Q: The target is a bacterial cupin: MIHRAKDLKCEIREKMRGGNGKVKIEHFWEAGKDLKAKTRLCAKLTLEPGDSIGFHTHDNEEEVYIITRGEAEAEDNGKTEKLFPGDTILTGGGAGHSIKSVGKEPLEVIAVIHCYQ

The starting antibody Fv is: VH: EVQLVQSGAEVKKPGSSVKVSCKASGYDFNYEEYSWVRQAPGQGLEWMGEIRPEYGITYYAQKFQGRVTITADESTSTAYMELSSLRSEDTAVYYCARGENGDPYLAYWGQGTLVTVSS VL: NFMLTQPHSVSESPGKTVTISCTRSSGDIGRTPVQWYQQRPGSAPTTVIYRGNKRPSGVPDRFSGSIDSSSNSASLTISGLKTEDEADYYCQSKDGILGIRVFGGGTKLTVL

The predicted pose of the binder on its target:
């Protein structure tokens, strides 16, 4: 199956997980509709400078963030680091993370959530 | 601002079921986690399970697996816990509690519902 | 599956400091966040510490939390004890694989 970028399902989440501002979520494929595997999210996230996703945990699942544009400040299980395009985060098994757009350009992140069962 | 209001106390016979409601006020019912925690007289807190309405995902403590059913009604902003095959040791105060923003702590607690199981 | 073990009771005088321990039986306590709840008689629990060492708004700074990886334990420390601190205290963590919450057995704090 091929999905064109212009046809992606898009949603805007305000103050996502208690964060600041807005997160634009463009679903490459919808869980439970397109995806048959235990993938709960497969999307591109866009955060304008200063916007963030607040700290939250991932239970019975893990999430990969792949930074593709901009600069992020991320907390991963109590450790805070600055991230650049090409960097990745893996958080799961009850650990938590947060992410903030800290550069001048929008932060773009590919996010994938795989459920353990 | 956020309030969790639970249904009133109940007296039940052994072998029956009880369904406790928890009506949430405030915003974003679908985006929060709703846990059920019970406390028998003179005992500690015991987590029973939780629901994430947005994802339709329910988690249960092993002890209650098969006897507890946790549901949510988005249209009324109400979470429910049903416990079946009641025994005298199920006599307890049953609390609903809500997370906030996926943070790991239970930020808001209902007033509790006393369920008494006696013949 | 794991257990969180707390002392059954602790007591201390007003103005003093008490530390309540919470030991995890298996798995690294530092891998998932630890919460502490206070419950006064006849009331629902309230959060005093979350994510190991953070305080919700309105909780006094005399409440503090810490994690000790070497003993696989969390601690709640209450300094400058007041009679209003007399309550039951519960630690809580998660089995992040199963998505379940586990409470400690609780500790009754008496302020004499």
């Amino acid at each position: 199956m091929i999905h064109r970028a212009k046809d992606l399902k898009c949603e805007i989440r305000e103050k996502m997980r208690g964060g600041n501002g807005k997160v634009k979520i463009e679903h490459f494929w919808e869980a439970g509709k397109d995806l048959k595997a235990k993938t709960r999210l497969c999307a591109k996230l866009t955060l304008e400078p200063g916007d963030s996703i607040g700290f939250h945990t991932h239970d019975n699942e893990e999430e990969v963030y792949i930074i593709t544009r901009g600069e992020a400040e991320a907390e991963d299980n109590g450790k805070t680091e600055k991230l650049f395009p090409g960097d990745t985060i893996l958080t799961g098994g009850g650990a938590g993370h947060s992410i903030k757009s800290v550069g001048k350009e929008p932060l773009e992140v590919i996010a994938v959530i795989h459920c353990y069962q | 601002e956020v309030q969790l209001v639970q249904s009133g106390a109940e007296v039940k016979k052994p072998g029956s079921s009880v369904k406790v409601s928890c009506k949430a006020s405030g915003y974003d019912f679908n985006y929060e986690e709703y846990s059920w925690v019970r406390q028998a007289p003179g005992q500690g807190l015991e987590w029973m399970g939780e629901i994430r309405p947005e994802y339709g995902i329910t988690y249960y403590a092993q002890k209650f697996q098969g006897r507890v059913t946790i549901t949510a009604d988005e249209s009324t902003s109400t979470a429910y816990m049903e416990l079946s095959s009641l025994r005298s040791e199920d006599t307890a105060v049953y609390y609903c509690a809500r997370g906030e923003n996926g943070d790991p702590y239970l930020a808001y607690w209902g007033q509790g519902t006393l369920v008494t199981v006696s013949s | 599956n794991f257990m969180l073990t707390q002392p059954h009771s602790v007591s201390e005088s007003p103005g003093k400091t008490v530390t309540i321990s919470c030991t995890r039986s298996s798995g690294d306590i530092g891998r998932t966040p630890v919460q502490w709840y206070q419950q006064r008689p006849g009331s629902a629990p309230t959060t005093v510490i979350y994510r190991g060492n953070k305080r919700p708004s309105g909780v006094p700074d005399r409440f503090s939390g810490s994690i000790d990886s070497s003993s696989n334990s969390a601690s709640l420390t209450i300094s400058g004890l007041k009679t209003e601190d007399e309550a039951d205290y519960y630690c809580q963590s998660k089995d992040g694989i199963l998505g379940i919450r586990v409470f400690g057995g609780g500790t009754k704090l008496t302020v004499l």

A: All structures and binding outcomes here are computational predictions, not assay results.

Q: With each chain numbered sequentially, what does VH p.Asn101Gly/VH p.Pro104Ser/VL p.Ile100Val do?

A: It ranks worse, so the start remains the working design. Originally, VH Asn101 rests against target Arg17 and Gly18, VH Pro104 meets target Phe55 and Thr57, and VL Ile100 has no stable contact. Smaller side chains may sacrifice packing, but the mutant cannot be placed reliably.

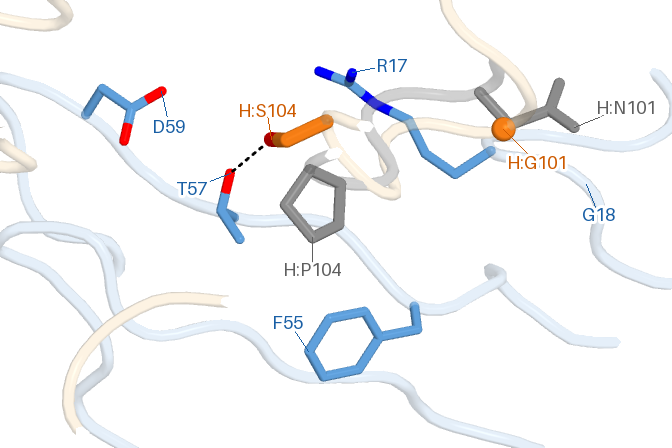
VH p.Asn101Gly/VH p.Pro104Ser near target Arg17, Gly18, Phe55 and Thr57, with old side chains gray, new ones orange and target residues blue. The close-ups each come from a single predicted structure, whose polar contacts are dashed; the text follows the consensus of the predictions, so the two can differ.

Q: What about VH p.Gly102Arg/VL p.Gly30Tyr?

A: Predicted affinity falls. VH Gly102 normally forms a backbone hydrogen bond with target Thr57, while VL Gly30 grazes target Asn77. Bulky replacements may not fit, though the mutant's pose is too uncertain to tell.

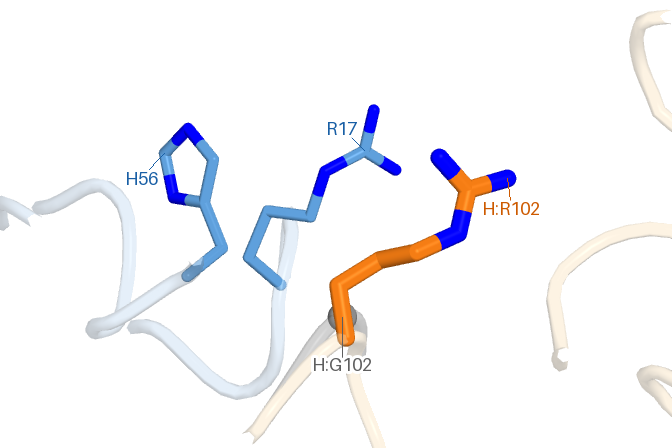
VH p.Gly102Arg beside target Arg17 and His56.

Q: And VL p.Gly30Asn/VL p.Arg51Trp?

A: It ranks far worse, with no dependable structure. VL Arg51 lies against target Phe55 and forms a salt bridge with target Glu75. Tryptophan cannot supply that charge, a plausible cost, although VL Asn30 may contribute.

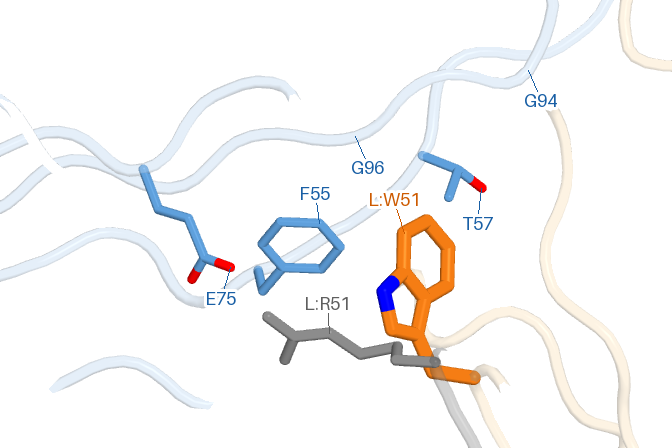
VL p.Arg51Trp with target Phe55, Thr57 and Glu75.

Q: How does VH p.Glu33Arg/VH p.Ile57Arg fare?

A: It ranks better and becomes the working design. VH Glu33 puts a negative charge beside target Asp59; arginine turns that likely repulsion into a salt bridge and hydrogen-bonds to target Thr57. Where VH Ile57 only brushes target Arg40, arginine hydrogen-bonds to target Asn60 and contacts target Cys115. Both mutations plausibly help.

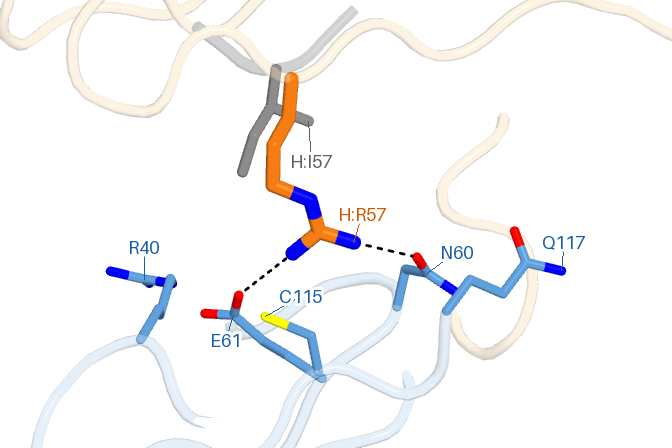
VH p.Ile57Arg among target Arg40, Asn60, Glu61 and Cys115.

Q: What does VH p.Asn101Asp/VH p.Gly102Ser do?

A: It is expected to hurt. VH Asp101 gains a salt bridge with target Arg17, but VH Ser102 loses glycine's backbone bond to target Thr57. The new charge pair apparently cannot compensate for disturbing this loop.

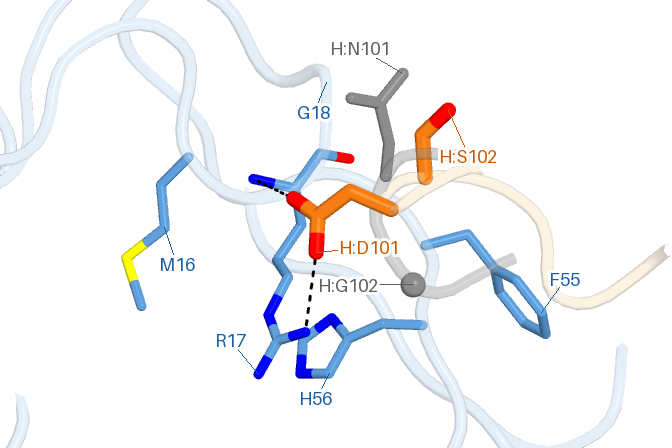
VH p.Asn101Asp/VH p.Gly102Ser near target Arg17, Gly18, Phe55 and His56.

Q: And VH p.Asn101Gly/VH p.Pro104Ser on this background?

A: It ranks about the same and is not kept. VH Gly101 only skims target Arg17 and Gly18, VH Ser104 loses proline's packing, and the VH Gly102 backbone bond disappears. The contacts do not explain why these losses are tolerated.

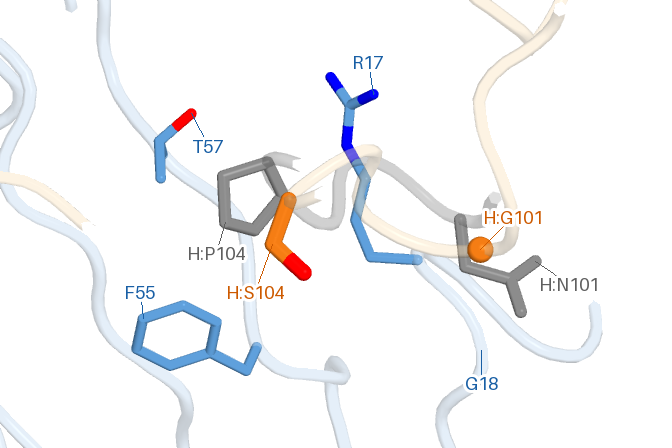
VH p.Asn101Gly/VH p.Pro104Ser beside target Arg17, Gly18, Phe55 and Thr57.

Q: What about VH p.Gly99Ser/VL p.Gly96Ala/VL p.Ile97Arg?

A: Predicted affinity falls sharply. In the working design, VL Gly96 and Ile97 bond through their backbones to target Asn60, and the isoleucine leans on target Tyr116; VH Gly99 has no consistent contact. Disrupting CDR-L3 could be responsible, but there is no reliable pose to check.

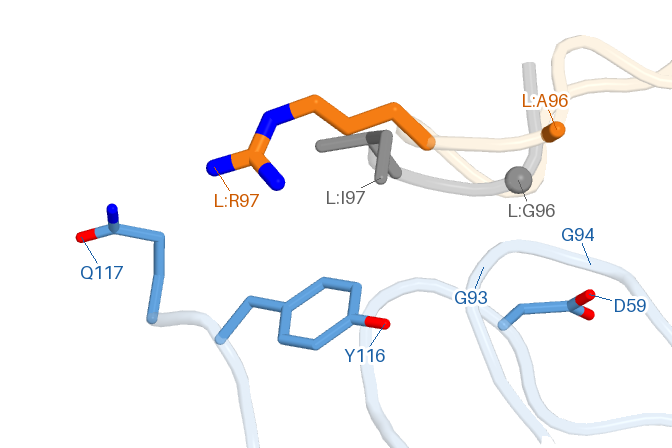
VL p.Gly96Ala/VL p.Ile97Arg near target Asp59, Gly93 and Tyr116.

Q: How does VL p.Arg31Lys/VL p.Arg51Tyr compare?

A: It underperforms in silico. VL position 31 stays in glancing contact. VL Tyr51 still meets target Phe55 but loses the salt bridge to target Glu75, again suggesting that charge matters there. Some VH hydrogen bonds to target Thr57 and Asn60 also vanish.

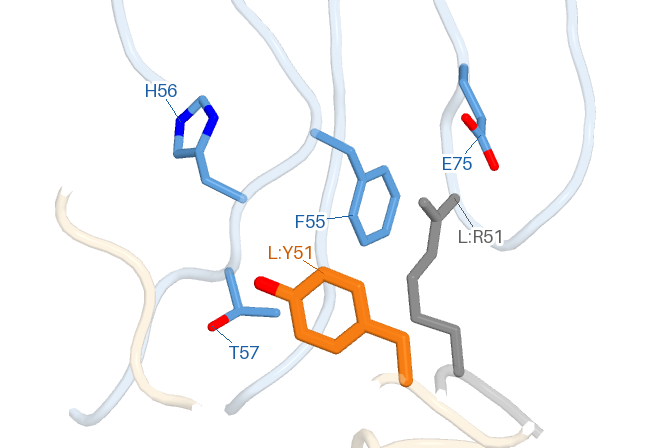
VL p.Arg51Tyr with target Phe55 and Glu75.

Q: And VL p.Lys94Val/VL p.Leu98Lys?

A: Predicted affinity rises, and both mutations join the working design. VL Val94 gives up lysine's salt bridge with target Asp59, while VL Lys98, like leucine, only grazes target Asn60. VH Pro104 also loses its packing against target Phe55. These contacts do not account for the gain.

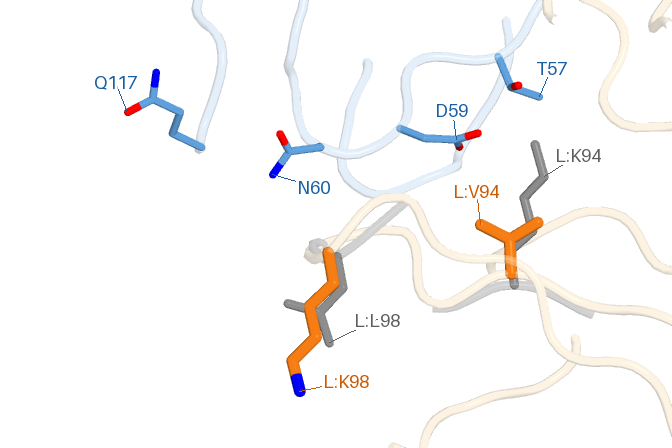
VL p.Lys94Val/VL p.Leu98Lys near target Asp59 and Asn60.

Q: What does VH p.Asn101Tyr/VL p.Ile97Arg do?

A: It is predicted to weaken binding. VH Tyr101 retains the contacts with target Arg17 and Gly18, and VL Arg97 those with target Asn60 and Tyr116. The larger side chains add no new interaction, and the cause of the decline is unclear.

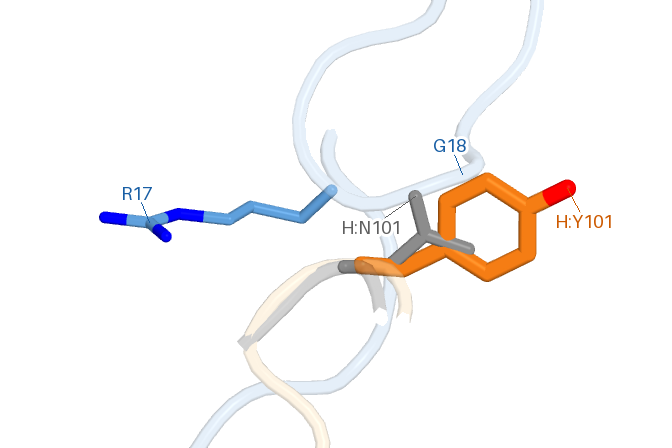
VH p.Asn101Tyr beside target Arg17 and Gly18.

Q: What about VH p.Arg33Gln/VH p.Tyr55Glu?

A: Predicted affinity is essentially unchanged, so the working design stays. VH Gln33 loses arginine's bonds to target Thr57 and Asp59. VH Glu55 still touches target Arg40, but lacks tyrosine's hydrogen bond and approaches the negative target Glu61. A new salt bridge between VH Glu54 and target Arg17 may partly compensate.

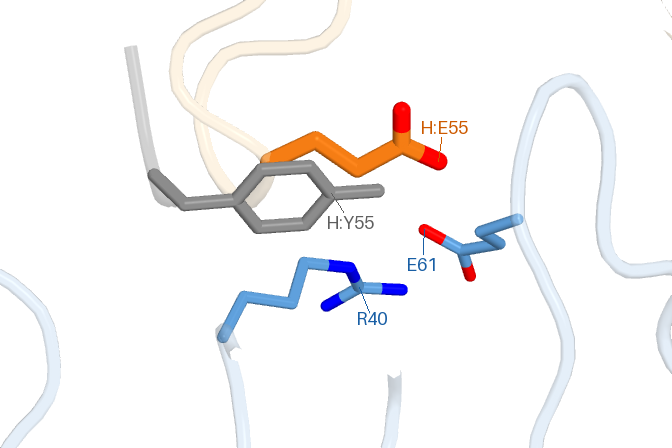
VH p.Tyr55Glu with target Arg40 and Glu61.

Q: And VH p.Arg33Ser/VH p.Arg57Ile?

A: It ranks far worse. VH Ser33 loses the bonds to target Thr57 and Asp59, and VH Ile57 trades packing against target Cys115 for a faint touch on target Arg40. Since the previous mutant tolerates losing VH Arg33, the damage may come from losing VH Arg57, or both together.

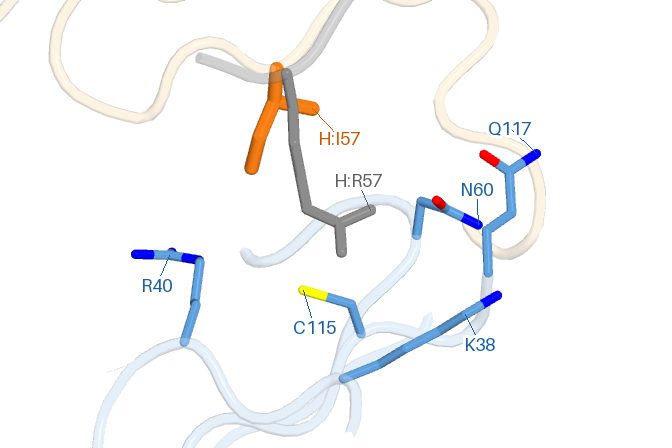
VH p.Arg57Ile among target Arg40, Asn60 and Cys115.

Q: How does VH p.Arg57Gln/VL p.Ile97Tyr fare?

A: It is expected to hurt. VH Gln57 scarcely reaches target Cys115. VL Tyr97 lies against target Gly93 and Tyr116 but loses the backbone bond to target Asn60, and VH Glu54 loses its salt bridge with target Arg13. The added aromatic packing seems insufficient to offset this.

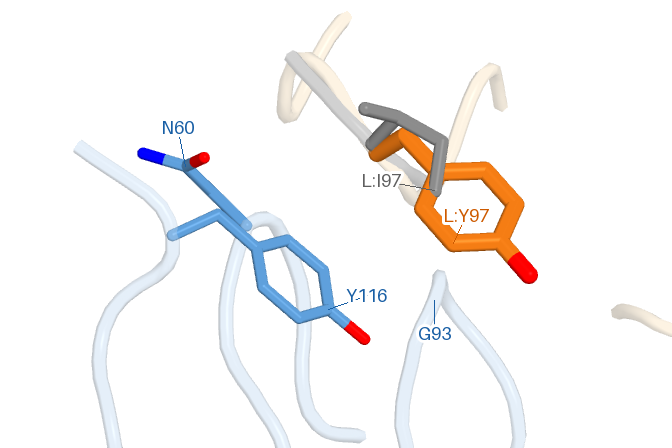
VL p.Ile97Tyr near target Asn60, Gly93 and Tyr116.

Q: What about VH p.Glu54Asp/VH p.Tyr55Phe/VH p.Asn101Leu?

A: It underperforms in silico. The shorter VH Asp54 pairs with target Arg40 instead of Arg13. VH Phe55, lacking a hydroxyl, loses the hydrogen bond to target Arg40, and VH Leu101 contacts target Arg17 but no longer Gly18. Any of these could contribute.

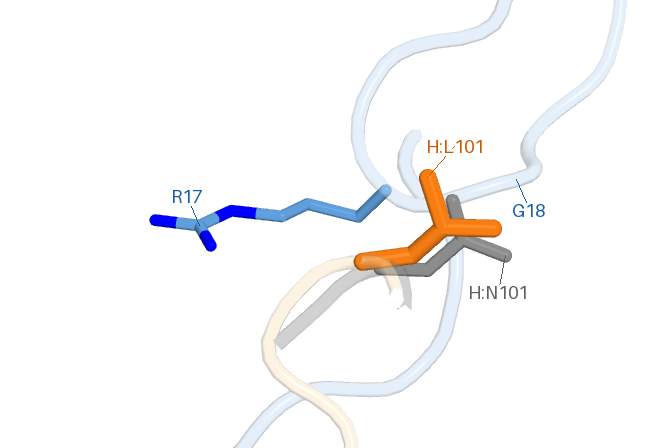
VH p.Asn101Leu beside target Arg17 and Gly18.

Q: And VH p.Arg52Asp/VH p.Glu100Tyr/VH p.Pro104Ser?

A: It outperforms the working design in silico and replaces it. VH Asp52 loses arginine's bonds to target Asp59, VH position 100 has no lasting contact either way, and VH Ser104 only brushes target Thr57. The benefit may be indirect: VH Arg57 gains a salt bridge with target Glu61 and a bond to target Asn60's backbone, despite nearing the positive target Arg40. However, that bridge also appears in the previous, poorer mutant, so it cannot be the whole explanation.

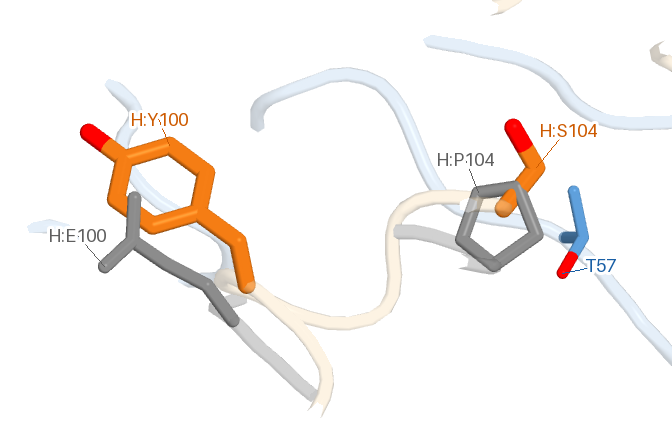
VH p.Glu100Tyr/VH p.Pro104Ser with target Thr57.

Q: What does VH p.Gly102Thr/VL p.Pro33Asn do?

A: Predicted affinity falls steeply. VH Thr102 hydrogen-bonds to target Arg17 instead of the Thr57 backbone, while VL Asn33 loses proline's packing against that same threonine. Neighboring CDR-L1 contacts with target Asn77 and Gly94 also go, suggesting that both loops sit less well.

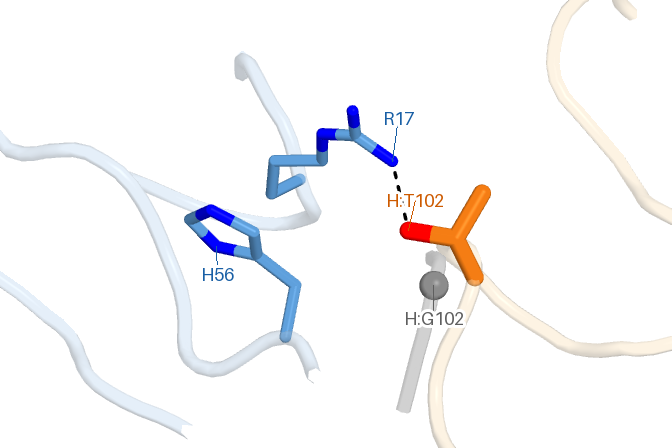
VH p.Gly102Thr near target Arg17 and His56.

Q: How does VH p.Arg33Lys/VH p.Arg57Tyr/VH p.Asn101Asp compare?

A: It ranks far worse. VH Lys33 keeps the charge but loses the bonds to target Thr57 and Asp59. VH Tyr57 retains contact with target Cys115 without bonding to target Asn60 or Glu61, and VH Asp101 packs much as asparagine does. Arginine's reach and multiple hydrogen-bond donors may be hard to replace at both sites together.

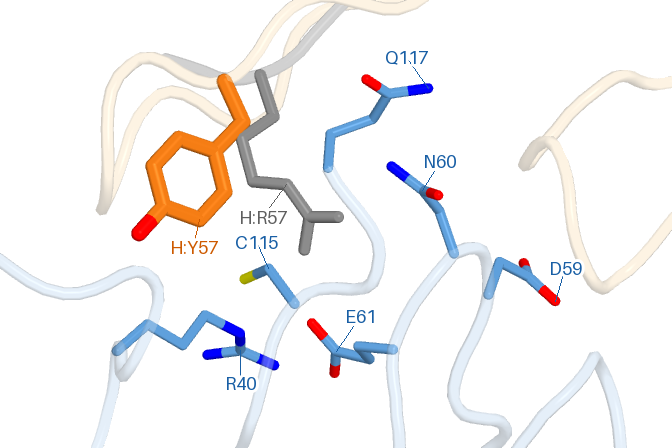
VH p.Arg57Tyr among target Arg40, Asn60, Glu61 and Cys115.

Q: Which design ranks best overall?

A: The one carrying VH p.Glu33Arg/VH p.Arg52Asp/VH p.Ile57Arg/VH p.Glu100Tyr/VH p.Pro104Ser/VL p.Lys94Val/VL p.Leu98Lys. It ranks far better than the start, and its interface is predicted with moderate confidence.

Its sequence is: VH: EVQLVQSGAEVKKPGSSVKVSCKASGYDFNYERYSWVRQAPGQGLEWMGEIDPEYGRTYYAQKFQGRVTITADESTSTAYMELSSLRSEDTAVYYCARGYNGDSYLAYWGQGTLVTVSS VL: NFMLTQPHSVSESPGKTVTISCTRSSGDIGRTPVQWYQQRPGSAPTTVIYRGNKRPSGVPDRFSGSIDSSSNSASLTISGLKTEDEADYYCQSVDGIKGIRVFGGGTKLTVL

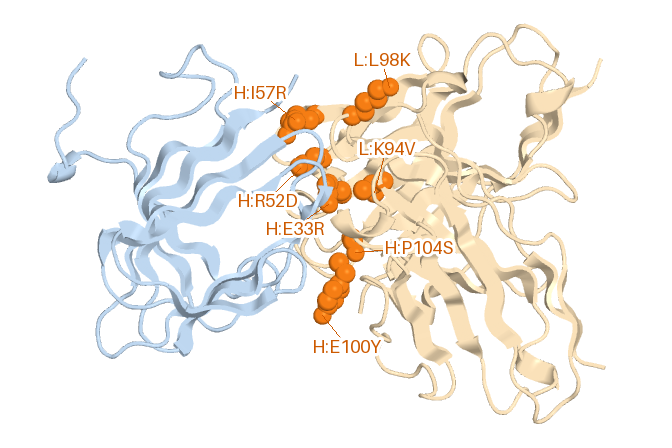
The whole complex, with the target pale blue, the binder pale orange and side chains that differ from the start as orange spheres.

Q: What does this target want from a binder?

A: The predictions favor long, positive hydrogen-bond donors facing the acidic stretch from target Thr57 to Glu61. Arginine suits VH 57, reaching target Asn60, Glu61 and Cys115. It also suits VH 33, opposite target Asp59, although one mutant does without it at no apparent cost.

They also favor VL Arg51 against target Phe55 and Glu75, glycines at VH 102 and VL 96 for backbone bonds to target Thr57 and Asn60, and nonpolar packing from VL Pro33 and Ile97 against target Thr57 and Tyr116. VH Glu54 and Tyr55 offer an acid and a hydroxyl to target Arg13 and Arg40.

They disfavor enlarging VH Gly102, removing the charge at VL 51 or replacing VH Arg57, though mutations always come in groups, so each assignment is an inference. More salt bridges are not automatically better: the best-ranked design gives up those from VH 52 and VL 94 to target Asp59.